# Fitting an antibody to a Verrucomicrobiota dioxygenase domain, swap by swap

The most distinctive residue of this site was a loop glutamate, which the starting antibody met with a tyrosine, a lysine, a serine and a phenylalanine at once. It belonged to the target, an Fe2OG dioxygenase domain-containing protein from Verrucomicrobiota.

Target sequence: MEELLEGMDRHGWATMPGCVGDEDSRRLRRECQDACDLGAFHQAGVGRGDGTAVRAEIRSDRVLWLQPGEEAVEQAIYLAKLELVRLALNRRFFLGLFDFEGHFAIYPEGGFYKPHLDRHSGTTARVVTVILYLNPDWQAGDGGELKLWTNSGEQSGDFELIEPRMGTIVCFMAGEFWHEVLPATKERMSITGWFRQR

Starting antibody Fv: VH: QVQLQQSDAELVKPGASVKISCKASGYNFVDDLLHWAKQKPEQGLEWIGYIYVRIGKTKYNEKFKGKATLTADKSSSTAYMQLNSLTSEDSAVYFCKRIKDDHWGQGTTLTVSS VL: DIQMTQSPASLSVSVGETVTITCRASENINDNLAWYQQKQGKSPQLLVYAASNLEDGVPSRFSGSGSGTQYSLKINSLQSEDFGSYYCQHYLKSPFTFGGGTRLEIK

Folding the sequences together gives this model.
């Protein structure tokens, strides 16, 4: 918790390897895989409002939105952890975060997401991006890195490459940091979501 | 603005090797996967493999292991495919293709003839 | 490896007719399917991705459909510029195999 708050204070972003334990992460991964095998996922869209469209040349993940109160126990445990994070961020930074929305995401081999901001004219309520990675045995060179440009508002200059290793949480200000998912060389799973203002 | 420029057509003898190049411009070459495909006259397309340029990691279609070797030179933004122990079955057009969008090289024709 | 079975191998039709080309995958590919058009001497061009999504600039007479293991490309009111070769390709996991292709000839 304190490492997350310090990173958000210093940079507006934080990376926390091992933030969710292996057992909980594996159970979440199992839920993700099971839902995918049952055909519950759909191709992710881009754009805003009525103009949201599937653009695989921009992003190639499939998603399943989390629905509060209907999830298995492991989702509920993770969402409870995120509630503590929301309250801590509000207390420290006065962000007025009201709720959380999120989804499972699966990128196939070769899957990617071109550079973007999570907060734009169609998603202005998104304040903080929170990502949990669910990939065991991820090695250097497997691709699928989150490339996060660390100069606020700029799609150039300094950046971090974050490997999508199981149990890692990444947080960043959704309107400030351009980022992309580099092509993965194997299937890549995550829970991606946003704390929102009202 | 994105361009994949492949090397010129090659005429080579059986048993030789050839190295086909694919020079990239207009995008970040290092942050991409580059695919290679083969197309023989009157036949379909075959996927050969790809290279993740940042690390040089490759994956190959089993049919092309030992036949094709994929490499990349980050400083020149150029990918290479070497084909070994050439036979007439290797005569084809070879394409490089970027994974992030529908950009193909123009193709390189290889003719293996005595 | 995932095998892609494309049919028919060739087709001769008149302008204005409706054409359907099919691809069968040997296992569920979760809509990770693309359709390409290739004119003689040219690189392939993407028509459809994610099984049913039309690439920008592709005429609306083209449509993709299907799920699981069965997929189709339909061309309504065929035009003279539509002749050429058509390929499906899956992109679920390597090897990213192509269908055998369909040569579309205009009568």
């Amino acid at each position: 918790m304190e490492e997350l708050l310090e990173g958000m204070d210093r940079h507006g972003w934080a990376t926390m390897p091992g933030c969710v334990g292996d057992e909980d992460s594996r159970r979440l991964r199992r839920e993700c895989q099971d839902a995918c095998d049952l055909g519950a996922f759909h191709q992710a869209g881009v754009g805003r409002g009525d103009g949201t469209a599937v653009r695989a040349e921009i992003r190639s993940d499939r998603v399943l939105w989390l629905q509060p109160g209907e999830e298995a126990v492991e989702q509920a445990i993770y969402l409870a952890k995120l509630e503590l994070v929301r309250l801590a961020l509000n207390r420290r930074f006065f962000l007025g975060l009201f709720d959380f929305e999120g989804h499972f995401a699966i990128y196939p081999e070769g899957g990617f997401y071109k550079p973007h901001l999570d907060r734009h004219s169609g998603t202005t309520a998104r304040v903080v991006t929170v990502i949990l990675y669910l990939n065991p045995d991820w090695q250097a060179g497997d691709g699928g890195e989150l490339k996060l440009w660390t100069n606020s508002g700029e799609q150039s200059g300094d950046f971090e490459l974050i490997e999508p290793r199981m149990g890692t949480i990444v947080c960043f200000m959704a309107g400030e940091f351009w980022h992309e998912v580099l092509p993965a060389t194997k299937e890549r799973m995550s829970i991606t979501g946003w704390f929102r203002q009202r | 603005q994105v361009q994949l420029q492949q090397s010129d057509a090659e005429l080579v003898k059986p048993g030789a090797s050839v190295k086909i190049s694919c020079k990239a411009s207009g995008y970040n070459f290092v942050d991409d996967l580059l695919h290679w495909a083969k197309q023989k006259p009157e036949q379909g397309l075959e996927w050969i493999g790809y290279i993740y340029v940042r690390i040089g990691k490759t994956k190959y279609n089993e049919k092309f292991k030992g036949k094709a070797t994929l490499t990349a030179d980050k400083s020149s933004s150029t990918a290479y495919m070497q084909l070994n122990s050439l036979t007439s079955e290797d005569s084809a057009v070879y394409f490089c293709k970027r994974i992030k969008d529908d950009h193909w090289g123009q193709g390189t024709t290889l003719t293996v003839s005595s | 490896d995932i095998q892609m079975t494309q049919s028919p191998a060739s087709l001769s039709v008149s302008v204005g007719e409706t054409v359907t080309i099919t691809c069968r995958a040997s296992e569920n590919i979760n809509d990770n399917l693309a359709w390409y058009q290739q004119k003689q001497g040219k690189s392939p061009q993407l028509l459809v991705y994610a099984a049913s999504n039309l690439e920008d600039g592709v005429p609306s007479r083209f449509s993709g459909s299907g799920s699981g293991t069965q997929y189709s490309l339909k061309i309504n009111s065929l035009q003279s510029e539509d002749f050429g070769s058509y390929y499906c390709q899956h992109y679920l996991k390597s090897p990213f195999t192509f269908g055998g292709g369909t040569r579309l000839e205009i009568k």

Every structure and outcome here came from prediction, and none was measured at the bench. H: and L: mark the antibody's heavy and light chains, each numbered sequentially. Unprefixed residues, such as that glutamate, Glu109, are the target's.

## Round 1: L:asparagine 32 to tyrosine

In CDR-L1, L:Asn32 only grazed Pro108. The swap ranked better than the start and became the current lead.

The tyrosine lay against Arg62 and Pro108 and hydrogen-bonded to the Ser60 backbone, although L:Tyr49 lost its contacts with Val54 and Arg55. The ring probably covered surface that asparagine was too short to reach.

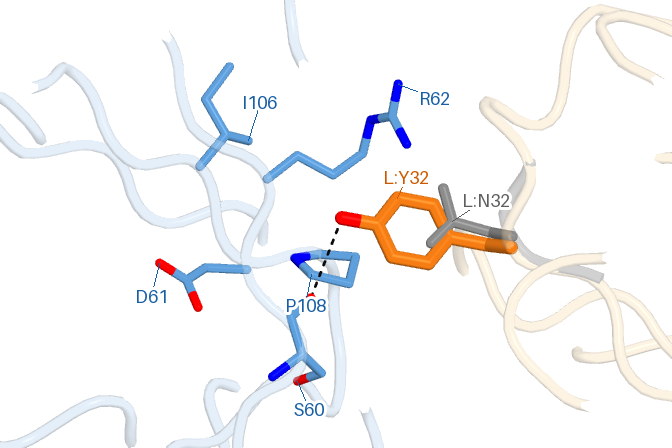
L:asparagine 32 to tyrosine near Ser60, Arg62 and Pro108, with the old side chain gray, the new one orange and target residues blue. The close-ups each come from a single predicted structure, whose polar contacts are dashed; the description keeps to bonds found in a majority of the models.

## Round 2: H:isoleucine 55 to tyrosine

H:Ile55, in CDR-H2, rested on Gly141. Predicted binding improved with tyrosine, and the swap was carried forward.

H:Tyr55 kept that contact while packing against and hydrogen-bonding to Glu145. Nearby, H:Tyr52 traded its bond to Glu145 for one to the Pro183 backbone. A side chain able to hydrogen-bond seemed to suit this polar patch better than pure hydrocarbon.

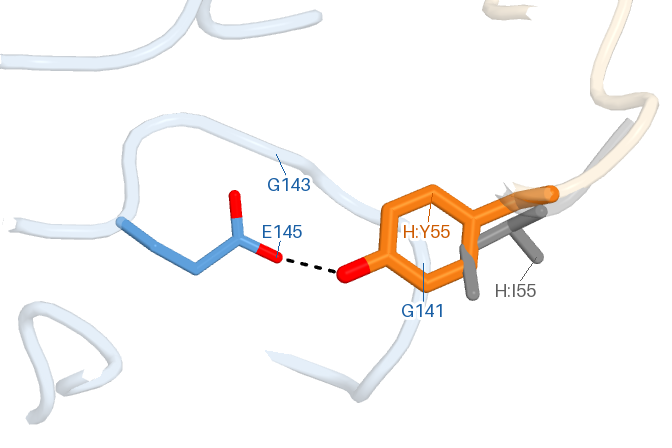
H:isoleucine 55 to tyrosine beside Gly141, Gly143 and Glu145.

## Round 3: H:aspartate 31 to leucine

H:Asp31 of CDR-H1 formed a salt bridge with Lys147 and touched Leu182, but also sat near the like-charged Glu180. The leucine version ranked worse, so aspartate stayed.

Leucine packed against Lys147 and Leu182, and H:Arg54 gained a salt bridge to Glu145. Losing the charge pair with Lys147 apparently cost more than these gains and the relief from Glu180 were worth.

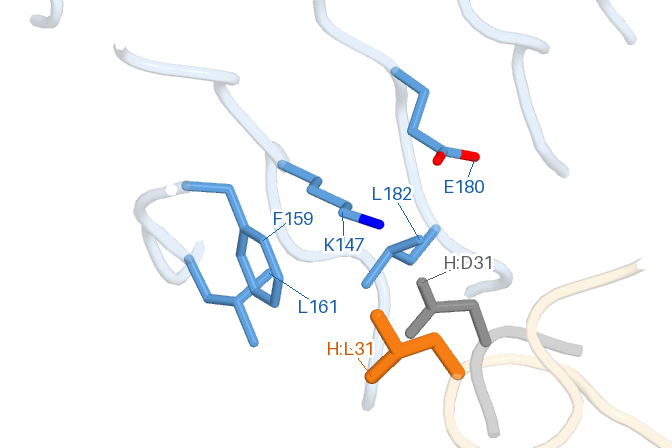
H:aspartate 31 to leucine among Lys147, Glu180 and Leu182.

## Round 4: H:tyrosine 50 to methionine

H:Tyr50, in CDR-H2, both leaned on Glu109 and hydrogen-bonded to it. With methionine, predicted binding was sharply reduced, and the swap was dropped.

H:Met50 hardly reached Glu109 or Thr185, and H:Tyr52 slipped off Pro183. A flexible chain with no hydroxyl likely could neither hold the glutamate nor support its neighbors.

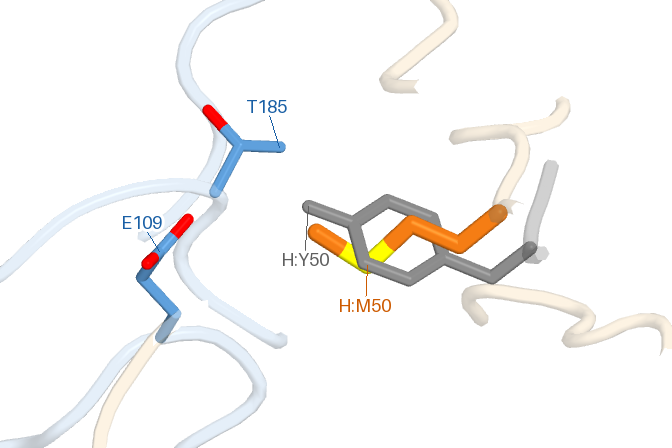
H:tyrosine 50 to methionine next to Glu109 and Thr185.

## Round 5: H:isoleucine 99 to asparagine

In CDR-H3, H:Ile99 sat against Gly110. Asparagine ranked better, making this design the current lead.

H:Asn99 hydrogen-bonded to the Gly110 backbone, and H:Tyr50 gained packing on Thr185. Glycine leaves its backbone accessible, which plausibly favored a compact polar partner.

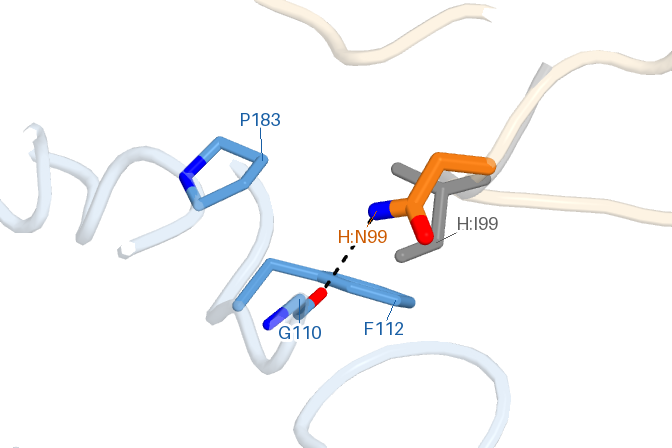
H:isoleucine 99 to asparagine near Gly110, Phe112 and Pro183.

## Round 6: H:arginine 54 to threonine

H:Arg54 of CDR-H2 lay on Leu161, close to the like-charged Lys147. Threonine reduced predicted binding and was not kept.

The shorter residue made no lasting contact with the target. Arginine's reach to Leu161 was probably worth more than the repulsion cost.

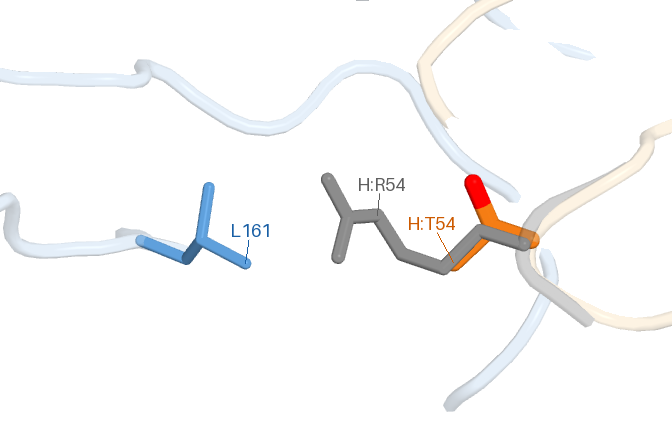
H:arginine 54 to threonine beside Leu161.

## Round 7: H:asparagine 99 to tyrosine

H:Asn99 held the Gly110 backbone by a hydrogen bond. The tyrosine design ranked worse than the current lead, which kept its asparagine.

The ring packed on Gly110 and Phe112, but the bond vanished, along with the H:Tyr50 contact to Thr185 and the H:Tyr52 bond to Pro183. Both isoleucine and tyrosine offered only packing here, suggesting that the backbone bond mattered more than bulk.

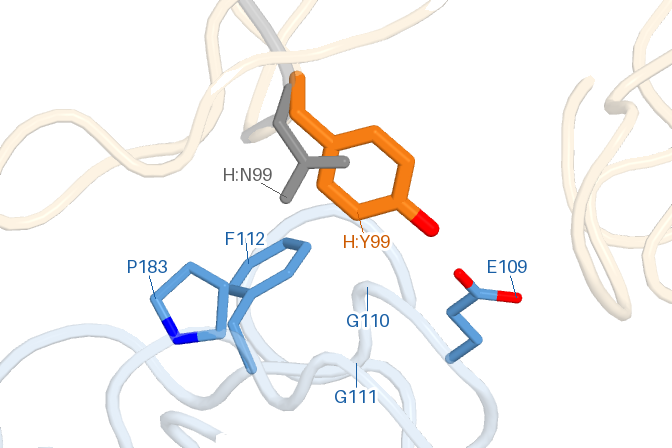
H:asparagine 99 to tyrosine near Gly110, Phe112 and Pro183.

## Round 8: H:tyrosine 50 to arginine

By now H:Tyr50 packed on both Glu109 and Thr185 while hydrogen-bonding to the glutamate. Predicted binding was reduced with arginine, and tyrosine remained.

H:Arg50 formed a salt bridge with Glu109, but H:Lys59 lost its own bridge there and its bond to the Thr185 backbone. The arginine seemingly displaced an existing partner and, like methionine, failed to replace the ring's packing.

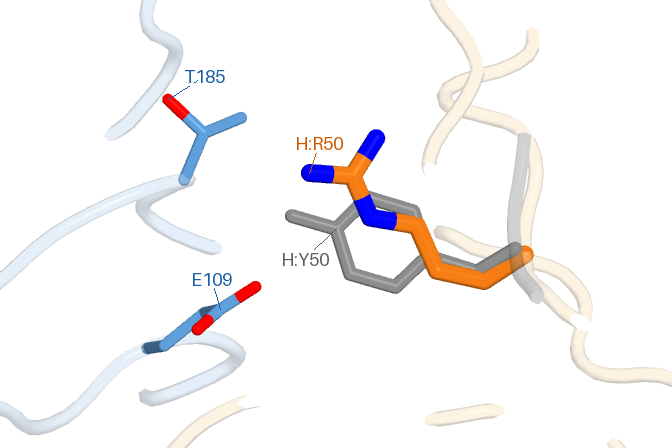
H:tyrosine 50 to arginine facing Glu109 and Thr185.

## Round 9: L:tyrosine 32 to phenylalanine

L:Tyr32 covered Arg62 and Pro108 and bonded to the Ser60 backbone. Removing its hydroxyl left predicted binding essentially unchanged, and the current lead stood.

Phenylalanine retained both packing contacts without the hydrogen bond. That pointed to the ring as the source of the gain in round 1.

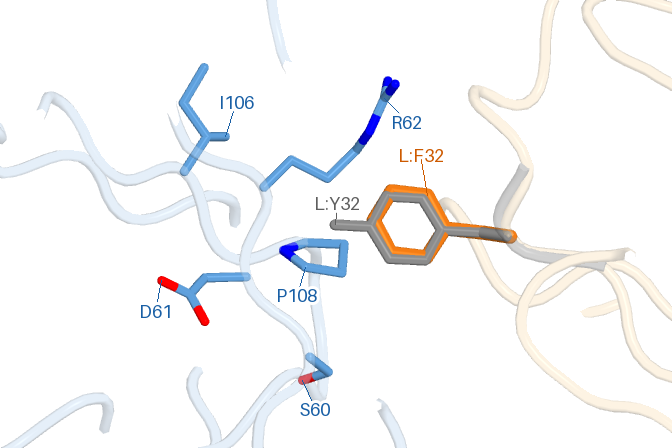
L:tyrosine 32 to phenylalanine beside Ser60, Arg62 and Pro108.

## Round 10: H:tyrosine 52 to phenylalanine

H:Tyr52, in CDR-H2, packed on Gly143 and Pro183, with hydrogen bonds to Glu145 and the Pro183 backbone. The variant ranked about level and was not adopted.

H:Phe52 lost both bonds, kept the packing and added Leu182. Either the bonds contributed little or the extra nonpolar contact made up for them.

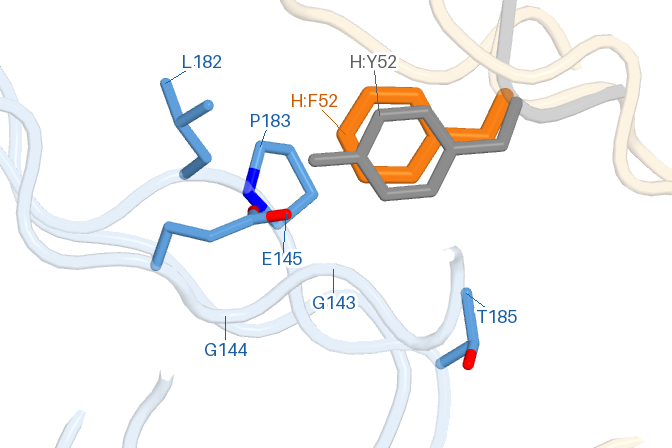
H:tyrosine 52 to phenylalanine among Gly143, Glu145, Leu182 and Pro183.

## Round 11: L:tyrosine 49 to phenylalanine

The framework residue L:Tyr49 lay along Ala56 and Glu57, hydrogen-bonding to the latter. Phenylalanine made no real difference to the ranking, so tyrosine stayed.

The new ring touched the same two residues without the bond. Water may have served Glu57 about as well as the hydroxyl had.

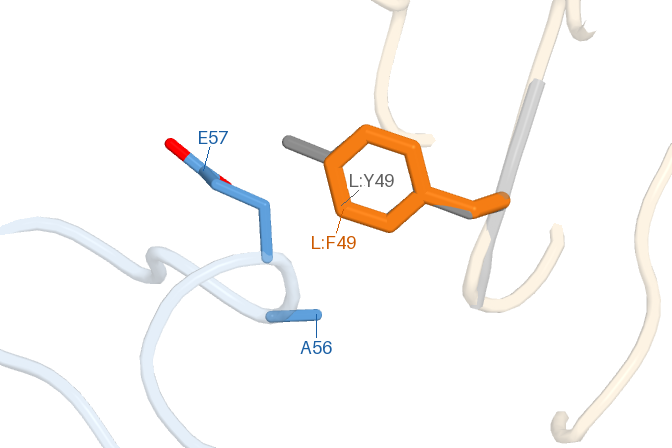
L:tyrosine 49 to phenylalanine against Ala56 and Glu57.

## Round 12: L:alanine 50 to leucine

L:Ala50 of CDR-L2 bonded to Gln43 through its backbone. Predicted binding held steady with leucine, which was left out.

L:Leu50 packed on Gln43 and Ala56, but Arg62 lost its hydrogen bond to L:Asn30 and its salt bridge to L:Asp31. The gains and losses may have cancelled.

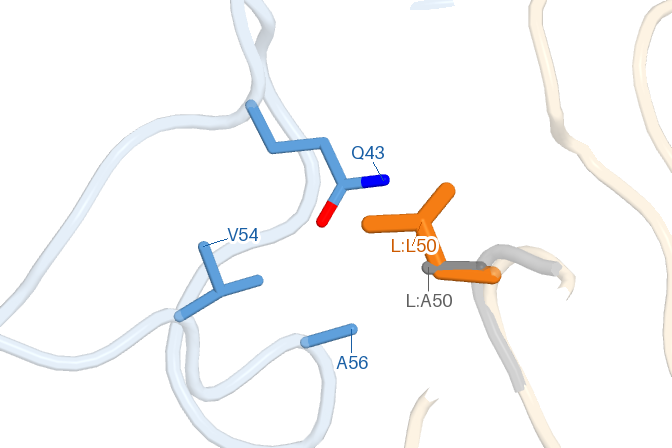
L:alanine 50 to leucine near Gln43, Val54 and Ala56.

## Round 13: H:tyrosine 55 to threonine

H:Tyr55 spanned Gly141 and Glu145 and hydrogen-bonded to the glutamate. Threonine ranked about the same, leaving the current lead in place.

H:Thr55 packed on Gly141 and bonded to its backbone, while H:Tyr52 picked up packing on Glu145. Threonine and tyrosine each had a hydroxyl that isoleucine lacked, so hydrogen bonding probably counted for more than size.

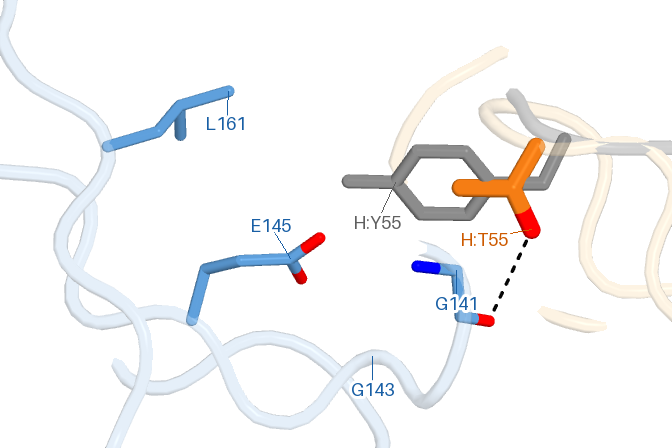
H:tyrosine 55 to threonine beside Gly141, Gly143 and Glu145.

## Round 14: L:leucine 92 to phenylalanine

In CDR-L3, L:Leu92 just brushed Pro108 and Glu109. Predicted binding was unchanged, and leucine was retained.

Phenylalanine made equally faint contact, so this position probably offered little to grip. L:Asn30 also let go of Arg62, with no evident penalty.

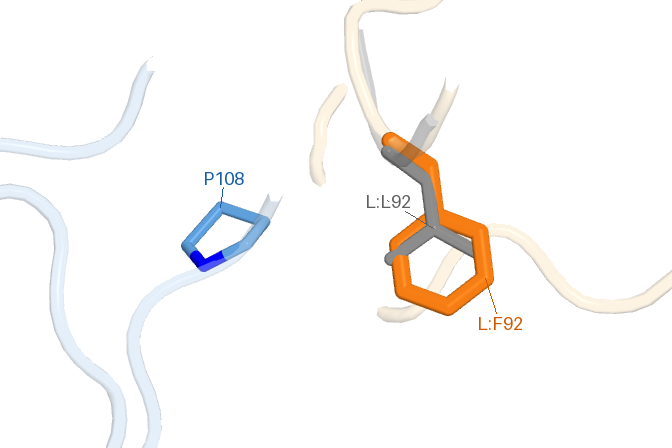
L:leucine 92 to phenylalanine near Pro108.

## Round 15: L:tyrosine 49 to histidine

L:Tyr49 still packed on Ala56 and Glu57 and bonded to the glutamate. Histidine ranked neither better nor worse and was not carried forward.

L:His49 packed on Arg55 and Ala56 and bonded to the Ala56 backbone, while L:Asp31 lost its bridge to Arg62. Three different rings had fared alike, suggesting a tolerant position.

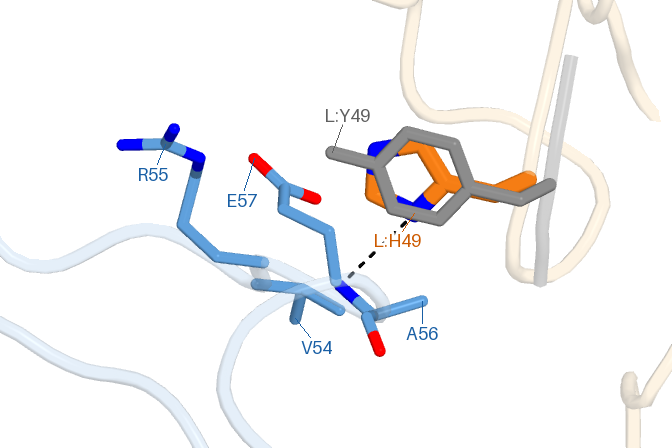
L:tyrosine 49 to histidine alongside Arg55, Ala56 and Glu57.

## The final design

The best design came from round 5 and carried L:Tyr32, H:Tyr55 and H:Asn99. It ranked far better than the start, with a confidently predicted interface.

Final antibody Fv: VH: QVQLQQSDAELVKPGASVKISCKASGYNFVDDLLHWAKQKPEQGLEWIGYIYVRYGKTKYNEKFKGKATLTADKSSSTAYMQLNSLTSEDSAVYFCKRNKDDHWGQGTTLTVSS VL: DIQMTQSPASLSVSVGETVTITCRASENINDYLAWYQQKQGKSPQLLVYAASNLEDGVPSRFSGSGSGTQYSLKINSLQSEDFGSYYCQHYLKSPFTFGGGTRLEIK

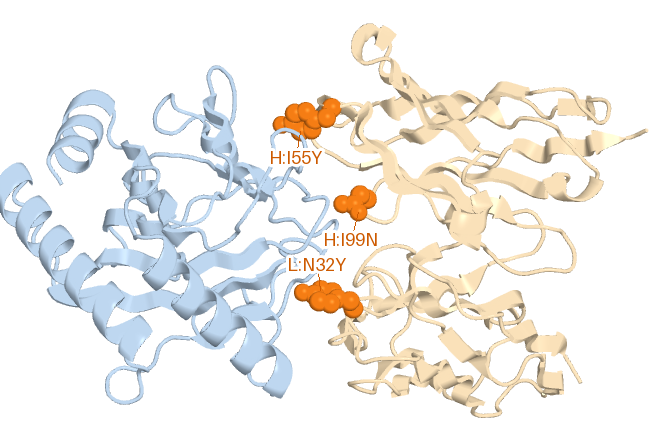
The whole final complex, with the target pale blue, the antibody pale orange and the side chains that differ from the start as orange spheres.

## What this target wants

The predictions favored tyrosine at H:50 to hold Glu109, alongside H:Lys59, L:Ser94 and L:Phe96, which were never varied. They also favored an aromatic ring at L:32 over Arg62 and Pro108, a compact hydrogen-bonding side chain at H:99 for the Gly110 backbone, and a hydroxyl-bearing one at H:55 near Gly141 and Glu145. Aspartate at H:31 suited Lys147, and the long arginine at H:54 suited Leu161.

The predictions disfavored losing the H:50 ring, even for a salt bridge, putting packing-only residues at H:99, and replacing H:Asp31 or H:Arg54 just to relieve a nearby like charge. They were indifferent to the hydroxyls at L:32, H:52 and L:49, and to the larger side chains tried at L:50 and L:92.